# Design review: a minibinder against corrinoid adenosyltransferase

The surface covered on this corrinoid adenosyltransferase from Mycoplasmatota consisted of two helical stretches and their neighbouring loops, with exposed hydrophobic side chains among scattered charges. The 81-residue minibinder met it mainly through helices 1, 2 and 5. All structures and outcomes here were computed, and none has been checked by experiment.

Target sequence: MNYYTRTGDQMTTSVITKRVYKNHPLVECLGTIDELQSHLMLCTHYVDEKKQDLLKNLAASFFSYSADLIGVGSCRMTEDNVLALEKSVDEISQTLPKQQGFLLPGTTLANAQIHIARTVARRLERTLVTYARKKTIPAVLLKYINRVSDLLYVLARSVE

Starting binder: MSIKEEVIEELLKIYDVVQSSKDKEELYKEFERAVGGRGLDVLDVLFNSKSREEAREKAKNNPEVLKRIPIIIAIYYGLAD

Predicted starting complex, target first:
Amino acid sequence: MNYYTRTGDQMTTSVITKRVYKNHPLVECLGTIDELQSHLMLCTHYVDEKKQDLLKNLAASFFSYSADLIGVGSCRMTEDNVLALEKSVDEISQTLPKQQGFLLPGTTLANAQIHIARTVARRLERTLVTYARKKTIPAVLLKYINRVSDLLYVLARSVE
Amino acid sequence: MSIKEEVIEELLKIYDVVQSSKDKEELYKEFERAVGGRGLDVLDVLFNSKSREEAREKAKNNPEVLKRIPIIIAIYYGLAD
């Protein structure tokens, strides 16, 4: 096709009008990441200083996560990031009392807020899988979000 | 260069395109439709900043803008492909 204008105005305008709706799977992923980050930061107001630092670092990691998802810059999320989450899960799990029956989520305000963040993390994983059907993404991103759900579960347990 | 700086530099490339556009009003409407209400603060940076440096400072100094920049980048580059 030799009818292709090289002007920035026409190319930019035509491309935008033809391709993107607000429910595009990538936009949904990024919107859900934004929502998750907000919930993680909300949780920091309900927990002790050590847990605040964990949650702040987790929220900050999702900026690098988003950049990797859209391909901006060098890939920064690595298997070491997943291993660090696994280490945190193990450390927090060791502090948890043995459960001997059913556990009702949301028994404290802190627990309730963290469970909400966990449900958003689980929704992000689902939206990311939907996007991944159409576009190859770094496999570490799927591992990371899956482990974030585990981390939020044990963290919620720790503040019952 | 930090990942925040890399993301802001990408936004500033989009700022340059927006500011050189002959049809800014139409371009704004298309971005607004694509973001669906989320990211209007980033669109304000792109369309209403007086200079590249003002846009940079607005993005750098507003965490809500900063975290939403990837949405705008995705829309712009997804559309360009």

At the start, binder helix 1 lay against target F63, A67, V72 and R76, and helix 2 against target I16 and V20. Helix 5 ran from target F63 and D34 across to L26 and V20. Each variant was made from, and compared with, the best design at that point, called the current lead.

## Helices 1 and 5 along the target surface

The first variant combined I to P at position 3, L to K at 27, R to I at 68 and I to M at 73. Predicted binding deteriorated sharply. In the starting design, position 3 had rested on target F63, A67 and R76, position 27 on I16 and position 73 on I70 and V72, while position 68 formed a salt bridge with target D34. The variant could not be placed reliably. Proline may have disturbed helix 1, but no single mutation could be blamed.

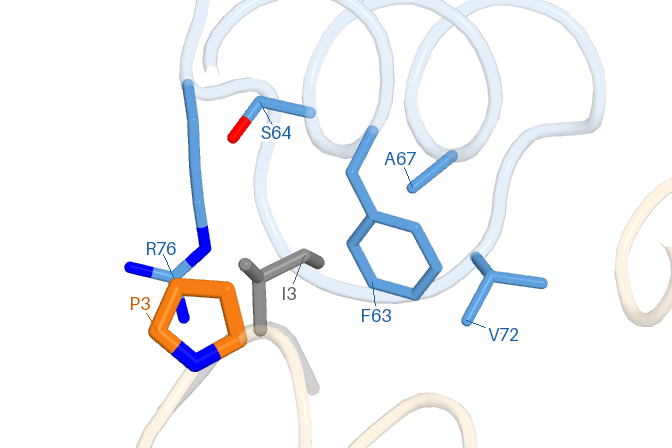
I to P at position 3, laid onto the earlier pose near target F63, A67 and R76, with the old side chain gray, the new one orange and target residues blue. The close-ups each come from a single predicted structure, whose polar contacts are dashed; the text follows the consensus of the predictions, so the two can differ.

The variant with I to L at position 3 was predicted to be a stronger binder and became the current lead. Leucine kept target F63 and A67 and exchanged R76 for S64. Binder M1 and E6 also lost their links to target R76, but E6 gained a hydrogen bond to target S74, binder R38 a salt bridge to target E28, and binder R68 packing against target D34. Leucine suits a helix better than isoleucine, though the benefit may have come from these wider adjustments.

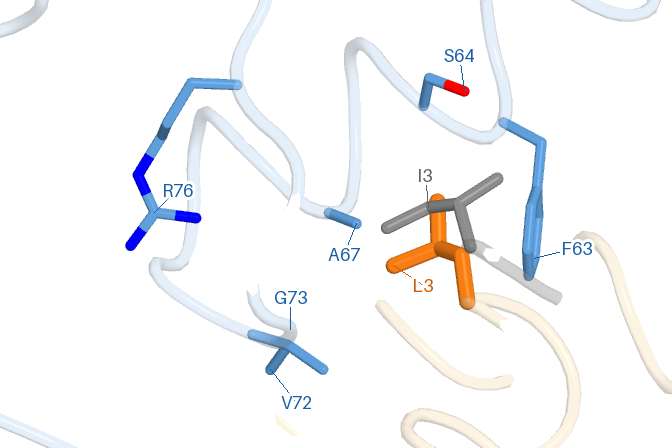
I to L at position 3, beside target F63, S64, A67 and R76.

For E to L at position 30, I to Y at 75 and D to Q at 81, the prediction was greatly reduced binding. Binder E30 had lain against target I16, binder I75 had grazed target V27, and binder D81 had paired with target K135. No dependable pose emerged, so crowding by tyrosine and loss of the charge pair remained only possible explanations.

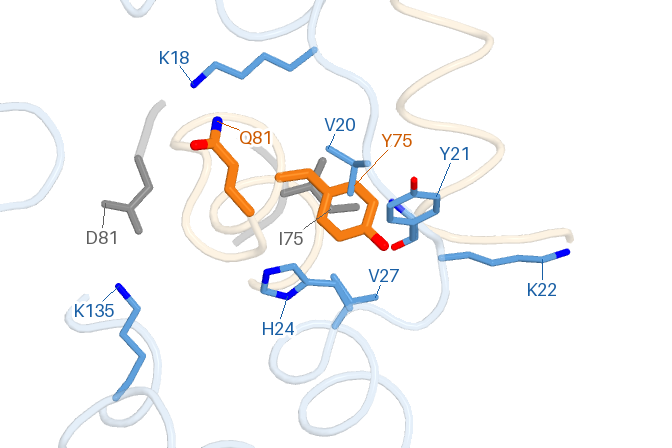
D to Q at position 81 and I to Y at 75, laid onto the earlier pose near target V20, V27 and K135.

With L to W at position 66, P to F at 70 and G to L at 78, the complex was predicted to bind more tightly, and this variant became the current lead. Tryptophan stayed on target F63. Proline had touched target S66, whereas phenylalanine also covered F63, A67 and I70. Leucine reached target V20, H24 and L26, where glycine had made no lasting contact. The binder shifted, and helix 1 regained target R76 while giving up some packing on F63 and A67. Greater hydrophobic burial plausibly helped, although the contributions were not separated.

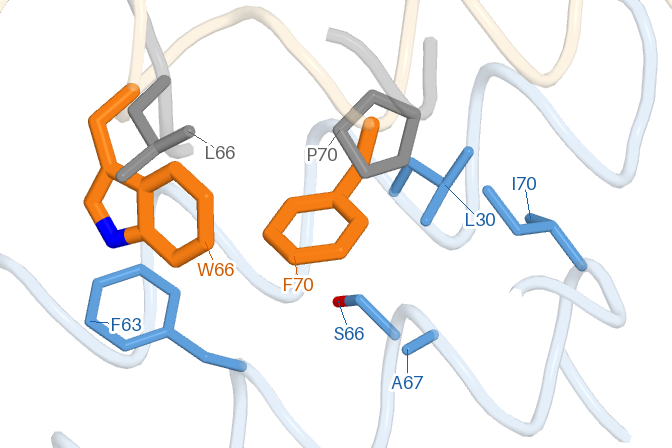
P to F at position 70 and L to W at 66, with target F63, S66, A67 and I70.

Applying S to A at position 21, K to R at 67, R to H at 68 and L to M at 79 yielded a tighter predicted binder, which became the current lead. Position 21 stayed off the interface. Binder K67 had by then lost steady contact, but arginine made a salt bridge to target D34 and a hydrogen bond to S38, while position 68 gave up its own bridge to D34. Position 79 moved from target V15 and V20 to I16 and V20, adding backbone hydrogen bonds with T17 and K18. Either new attachment could have explained the gain.

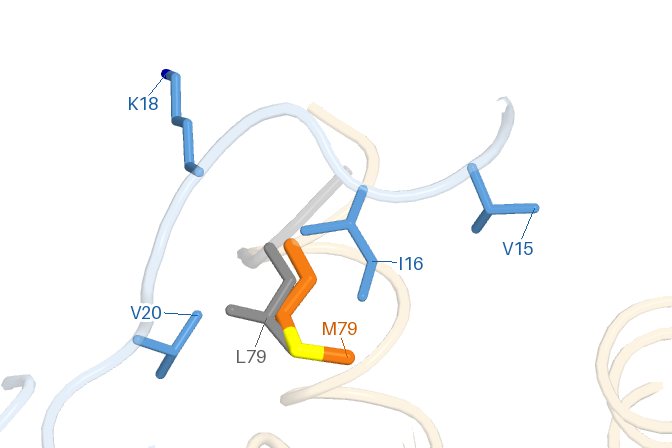
L to M at position 79, beside target V15, I16, K18 and V20.

What I to K at position 71 did was leave predicted binding about as it was, so it was not carried forward. Isoleucine had contacted target L30, and lysine leaned on target V27 instead. Its long hydrocarbon stem may have provided comparable packing.

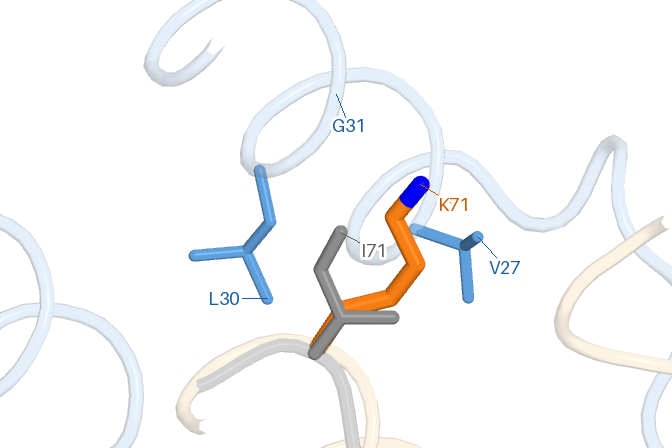
I to K at position 71, near target V27, L30 and G31.

## The target's loops and the F63 patch

With Y to R at position 77, L to G at 78 and M to L at 79, computed binding deteriorated and the pose moved. Position 77 traded packing on target V72 for hydrogen bonds to the backbone of target I70 and G71. Glycine vacated target V20, H24 and L26. Position 79 left the target's I16 to V20 loop, hydrogen bonds included, for L26 and I70. The new contacts apparently did not repay the loosened hold on that loop.

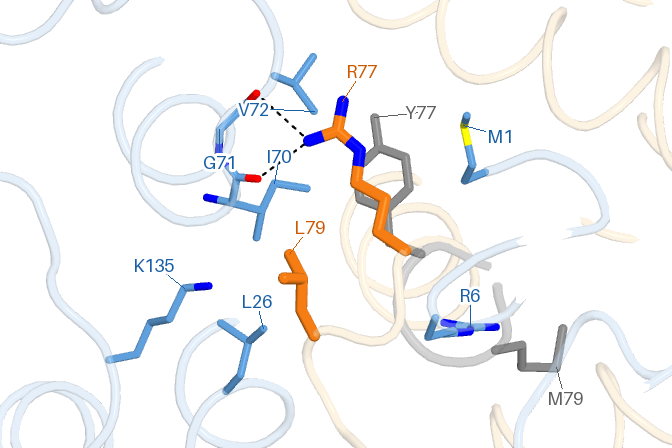
M to L at position 79 and Y to R at 77, with the old binder laid onto the new pose near target L26, I70, G71 and V72.

The variant carrying L to S at position 3, V to I at 17 and W to V at 66 was predicted to be a far weaker binder. Binder L3 and W66 had both covered target F63, and binder V17 had touched target V15. Shrinking both partners of F63 was a plausible cause, but there was no trustworthy pose to check it against.

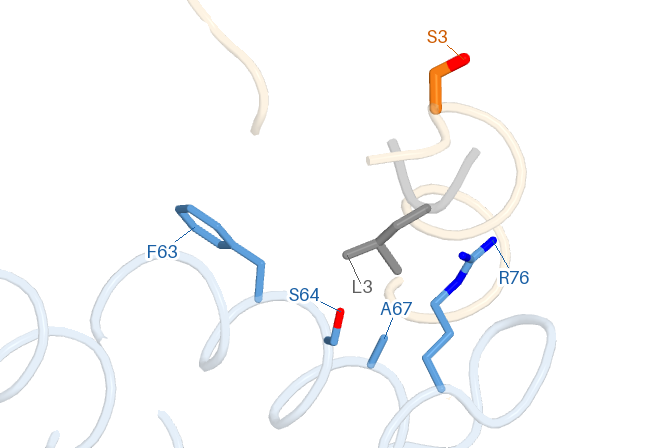
L to S at position 3, laid onto the earlier pose beside target F63, S64, A67 and R76.

For W to T at position 66, R to L at 67, Y to K at 76 and L to F at 78, the prediction was a large reduction in binding. Threonine lost target F63, and lysine lost target V15. Leucine still touched target D34 but could not form arginine's polar bonds, while phenylalanine kept target V20 and H24 without L26. The pose also shifted, costing helix 2 contacts with target I16 and R19. This variant alone could not show which loss mattered most.

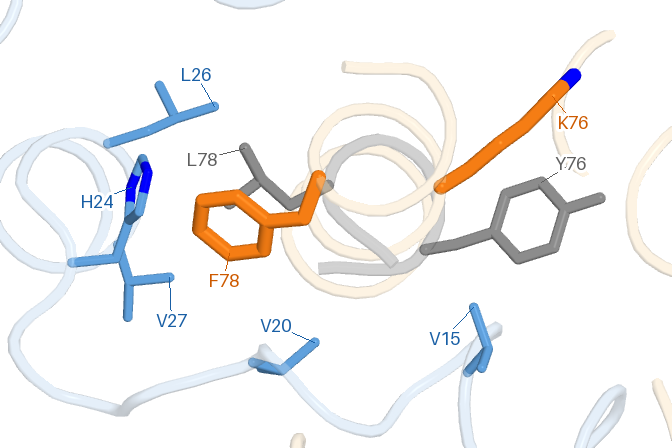
L to F at position 78 and Y to K at 76, near target V15, V20, H24 and L26.

With E to F at position 6, the modelled complex bound less tightly. Glutamate had hydrogen bonded to target S74 and formed a salt bridge with R76, whereas the ring only lay against target V72 and G73. A wholly nonpolar group seemed a poor match for this partly polar loop.

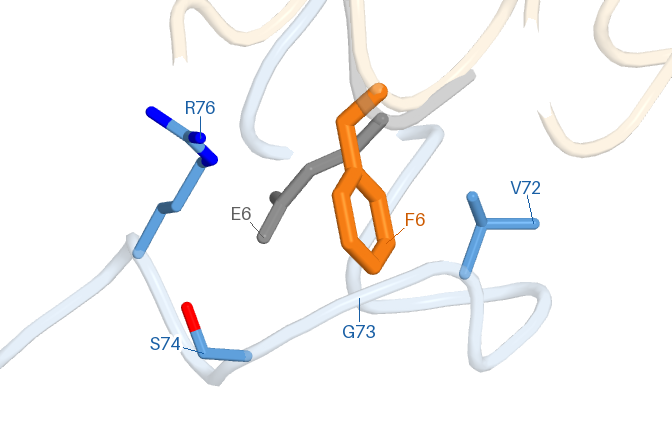
E to F at position 6, beside target V72, G73, S74 and R76.

Together, E to A at position 26, L to K at 27 and W to D at 66 yielded a looser predicted binder. Position 26 had no regular partner before or after, and position 27 kept target I16. Aspartate scarcely reached target F63, and binder M79 lost a hydrogen bond to target T17. Replacing an aromatic partner of F63 with a short, charged one was the likeliest cause, though it was not tested alone.

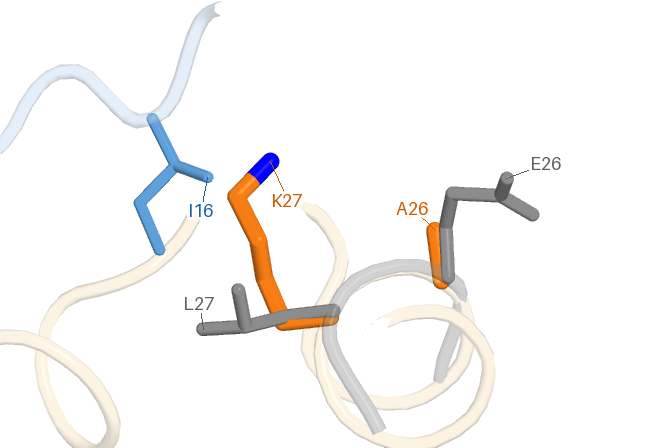
L to K at position 27 and E to A at 26, with the old binder laid onto the new pose near target I16.

The effect of R to V at position 33, R to K at 67 and L to R at 78 was to cut predicted binding steeply. Valine removed both packing and a close like-charge approach to target R19. Lysine only brushed target D34, without arginine's bonds to D34 and S38. At position 78, arginine kept target V20 and H24, lost L26 and brought its positive charge near K135. Any relief at position 33 was apparently outweighed.

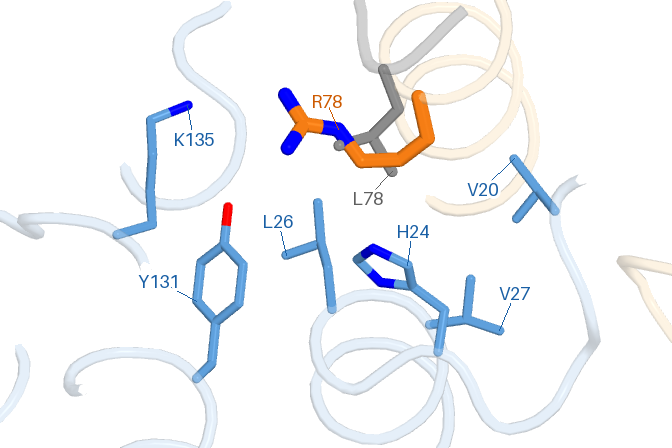
L to R at position 78, near target V20, H24, L26 and K135.

With H replacing E at position 6, predicted binding held steady, and the current lead was retained. Histidine kept target G73 but lost the bonds to S74 and R76, just as phenylalanine had. Those bonds therefore seemed dispensable, and their loss alone could not explain the phenylalanine result. Histidine's polarity may have made the difference.

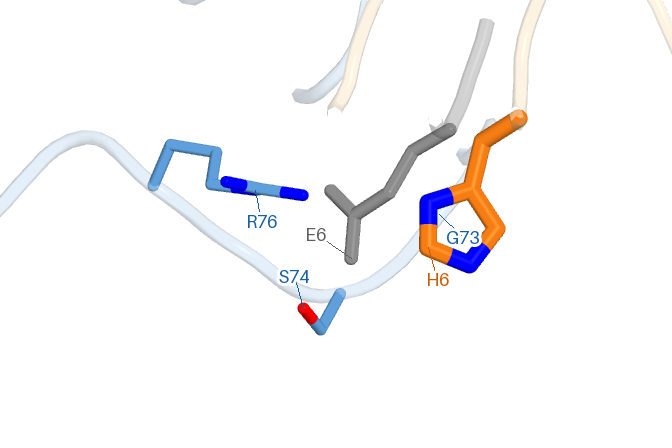
E to H at position 6, beside target G73, S74 and R76.

## The surface around target L26

The variant with A to P at position 74 was predicted to be a weaker binder. Alanine had touched target L26, and proline added L30 and I70, but binder F70 lost target I70 and binder I71 lost target L30. Proline lacks the amide hydrogen that a helix normally uses, so it may have distorted helix 5 and displaced its neighbours.

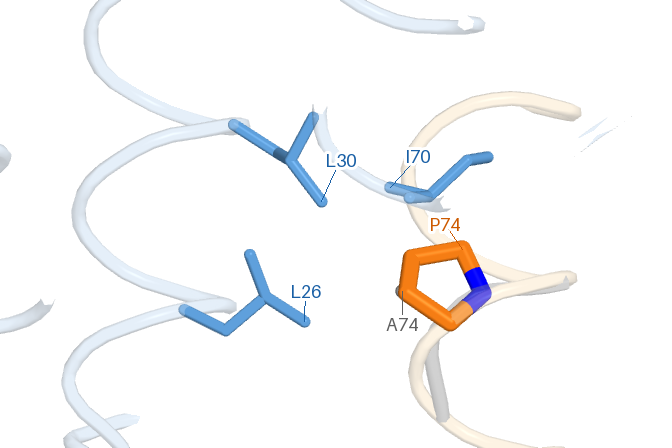
A to P at position 74, with target L26, L30 and I70.

For L to F at position 78 alone, the prediction was greatly reduced binding. The ring kept target V20 and H24 but lost L26, and binder M79 lost a hydrogen bond to target T17. Since both side chains are hydrophobic, shape probably decided the result. This mutation could also have accounted for much of the drop in the earlier variant that contained it.

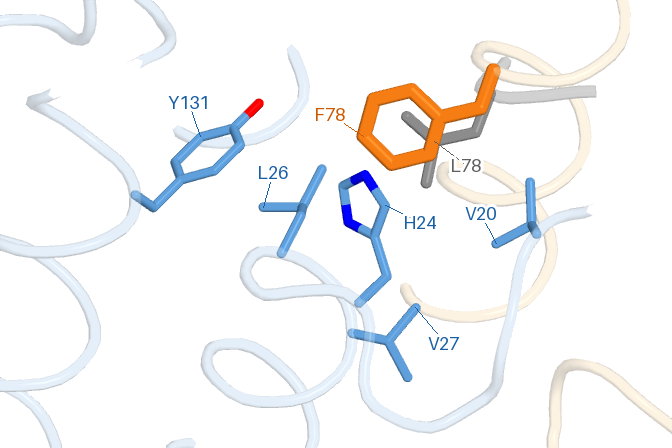
L to F at position 78, among target V20, H24, L26, V27 and Y131.

## Helices 1 and 2 against the loops

With E to A at position 10, the complex was predicted to bind about as tightly as the current lead, which stayed in place. Both side chains contacted target V72, suggesting that the charge was unnecessary. Binder R67 also lost its hydrogen bond to target S38 at no evident cost.

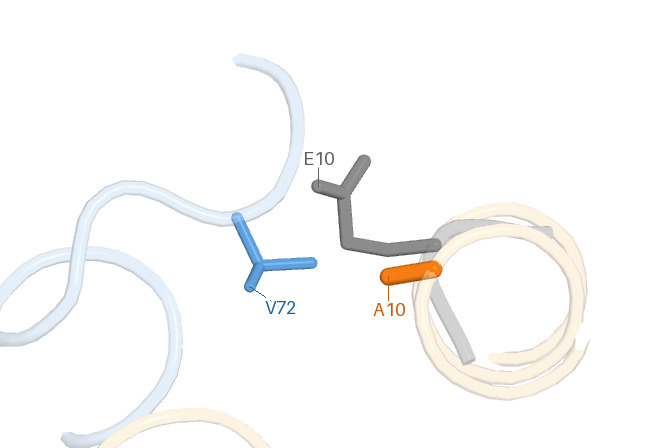
E to A at position 10, beside target V72.

Mutating M to V at position 1 yielded a binder predicted to be roughly equivalent, and it was not adopted. The hydrogen bond to target R76 came from the backbone and survived the exchange. New packing of binder K22 on target T12 and binder E30 on target I16 brought no clear benefit.

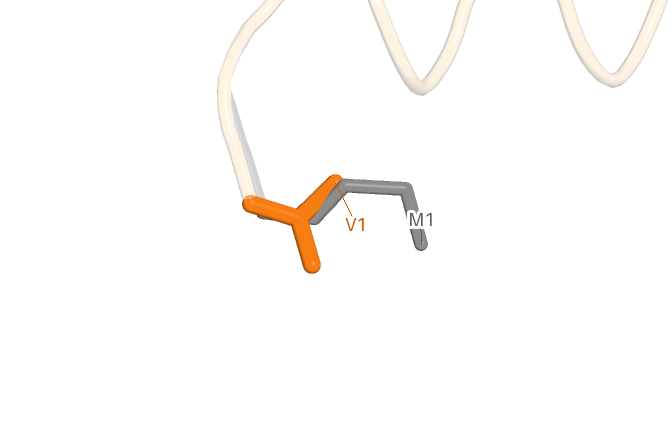
M to V at position 1, with no target residue close enough to be drawn.

What V to F at position 17, A to Y at 34, W to I at 66 and Y to W at 76 did was reduce predicted binding. Tyrosine extended alanine's contact with target V20 to K22 and V27 and hydrogen bonded to the V20 backbone. However, the binder shifted: positions 17 and 76 lost target V15, position 66 lost target F63, position 27 lost target I16, and position 79 lost its bonds to target T17. The added bulk may have pushed the binder away from the loop.

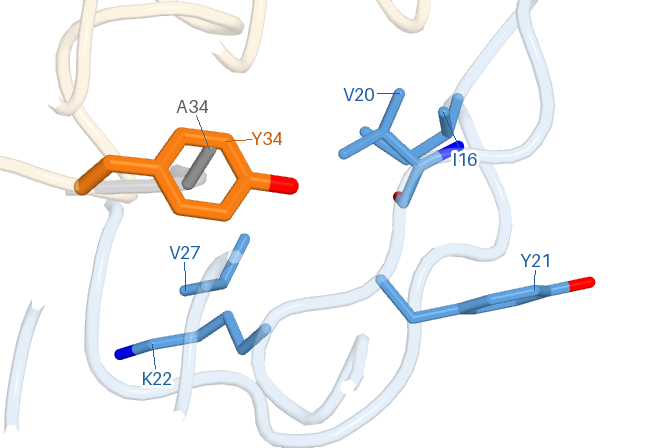
A to Y at position 34, with the old binder laid onto the new pose near target V20, K22 and V27.

## The interface as a whole

The best design was the fifth variant, with a confidently modelled interface and far better predicted binding than the start. It carried I to L at position 3, S to A at 21, L to W at 66, K to R at 67, R to H at 68, P to F at 70, G to L at 78 and L to M at 79.

Final binder: MSLKEEVIEELLKIYDVVQSAKDKEELYKEFERAVGGRGLDVLDVLFNSKSREEAREKAKNNPEVWRHIFIIIAIYYLMAD

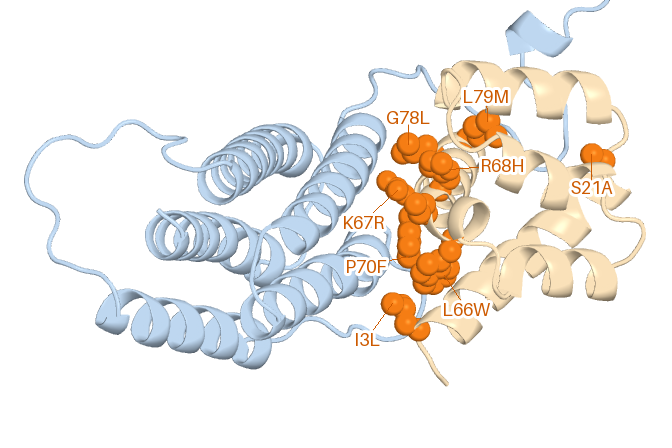
The whole final complex, with the target pale blue, the binder pale orange and side chains that differ from the start as orange spheres.

The predictions favored a binder that covered both hydrophobic ends of the site. Around target F63, that meant leucine at position 3 and aromatic side chains at 66 and 70. At the other end, it meant leucine at 78 on target V20, H24 and L26, and methionine at 79, with its backbone bonded to target T17 and K18. Arginine at 67 supplied the partner for target D34. Of these positions, only 3 and 78 were tested singly, so the other preferences were inferred from combined mutations.

The predictions disfavored phenylalanine at positions 78 and 6 and proline at 74. They also went against combinations that put glycine or arginine at 78, shrank position 66 or removed arginine from 67. Valine at 1, histidine at 6, alanine at 10 and lysine at 71 were each tolerated, which made these the positions with the clearest room for change.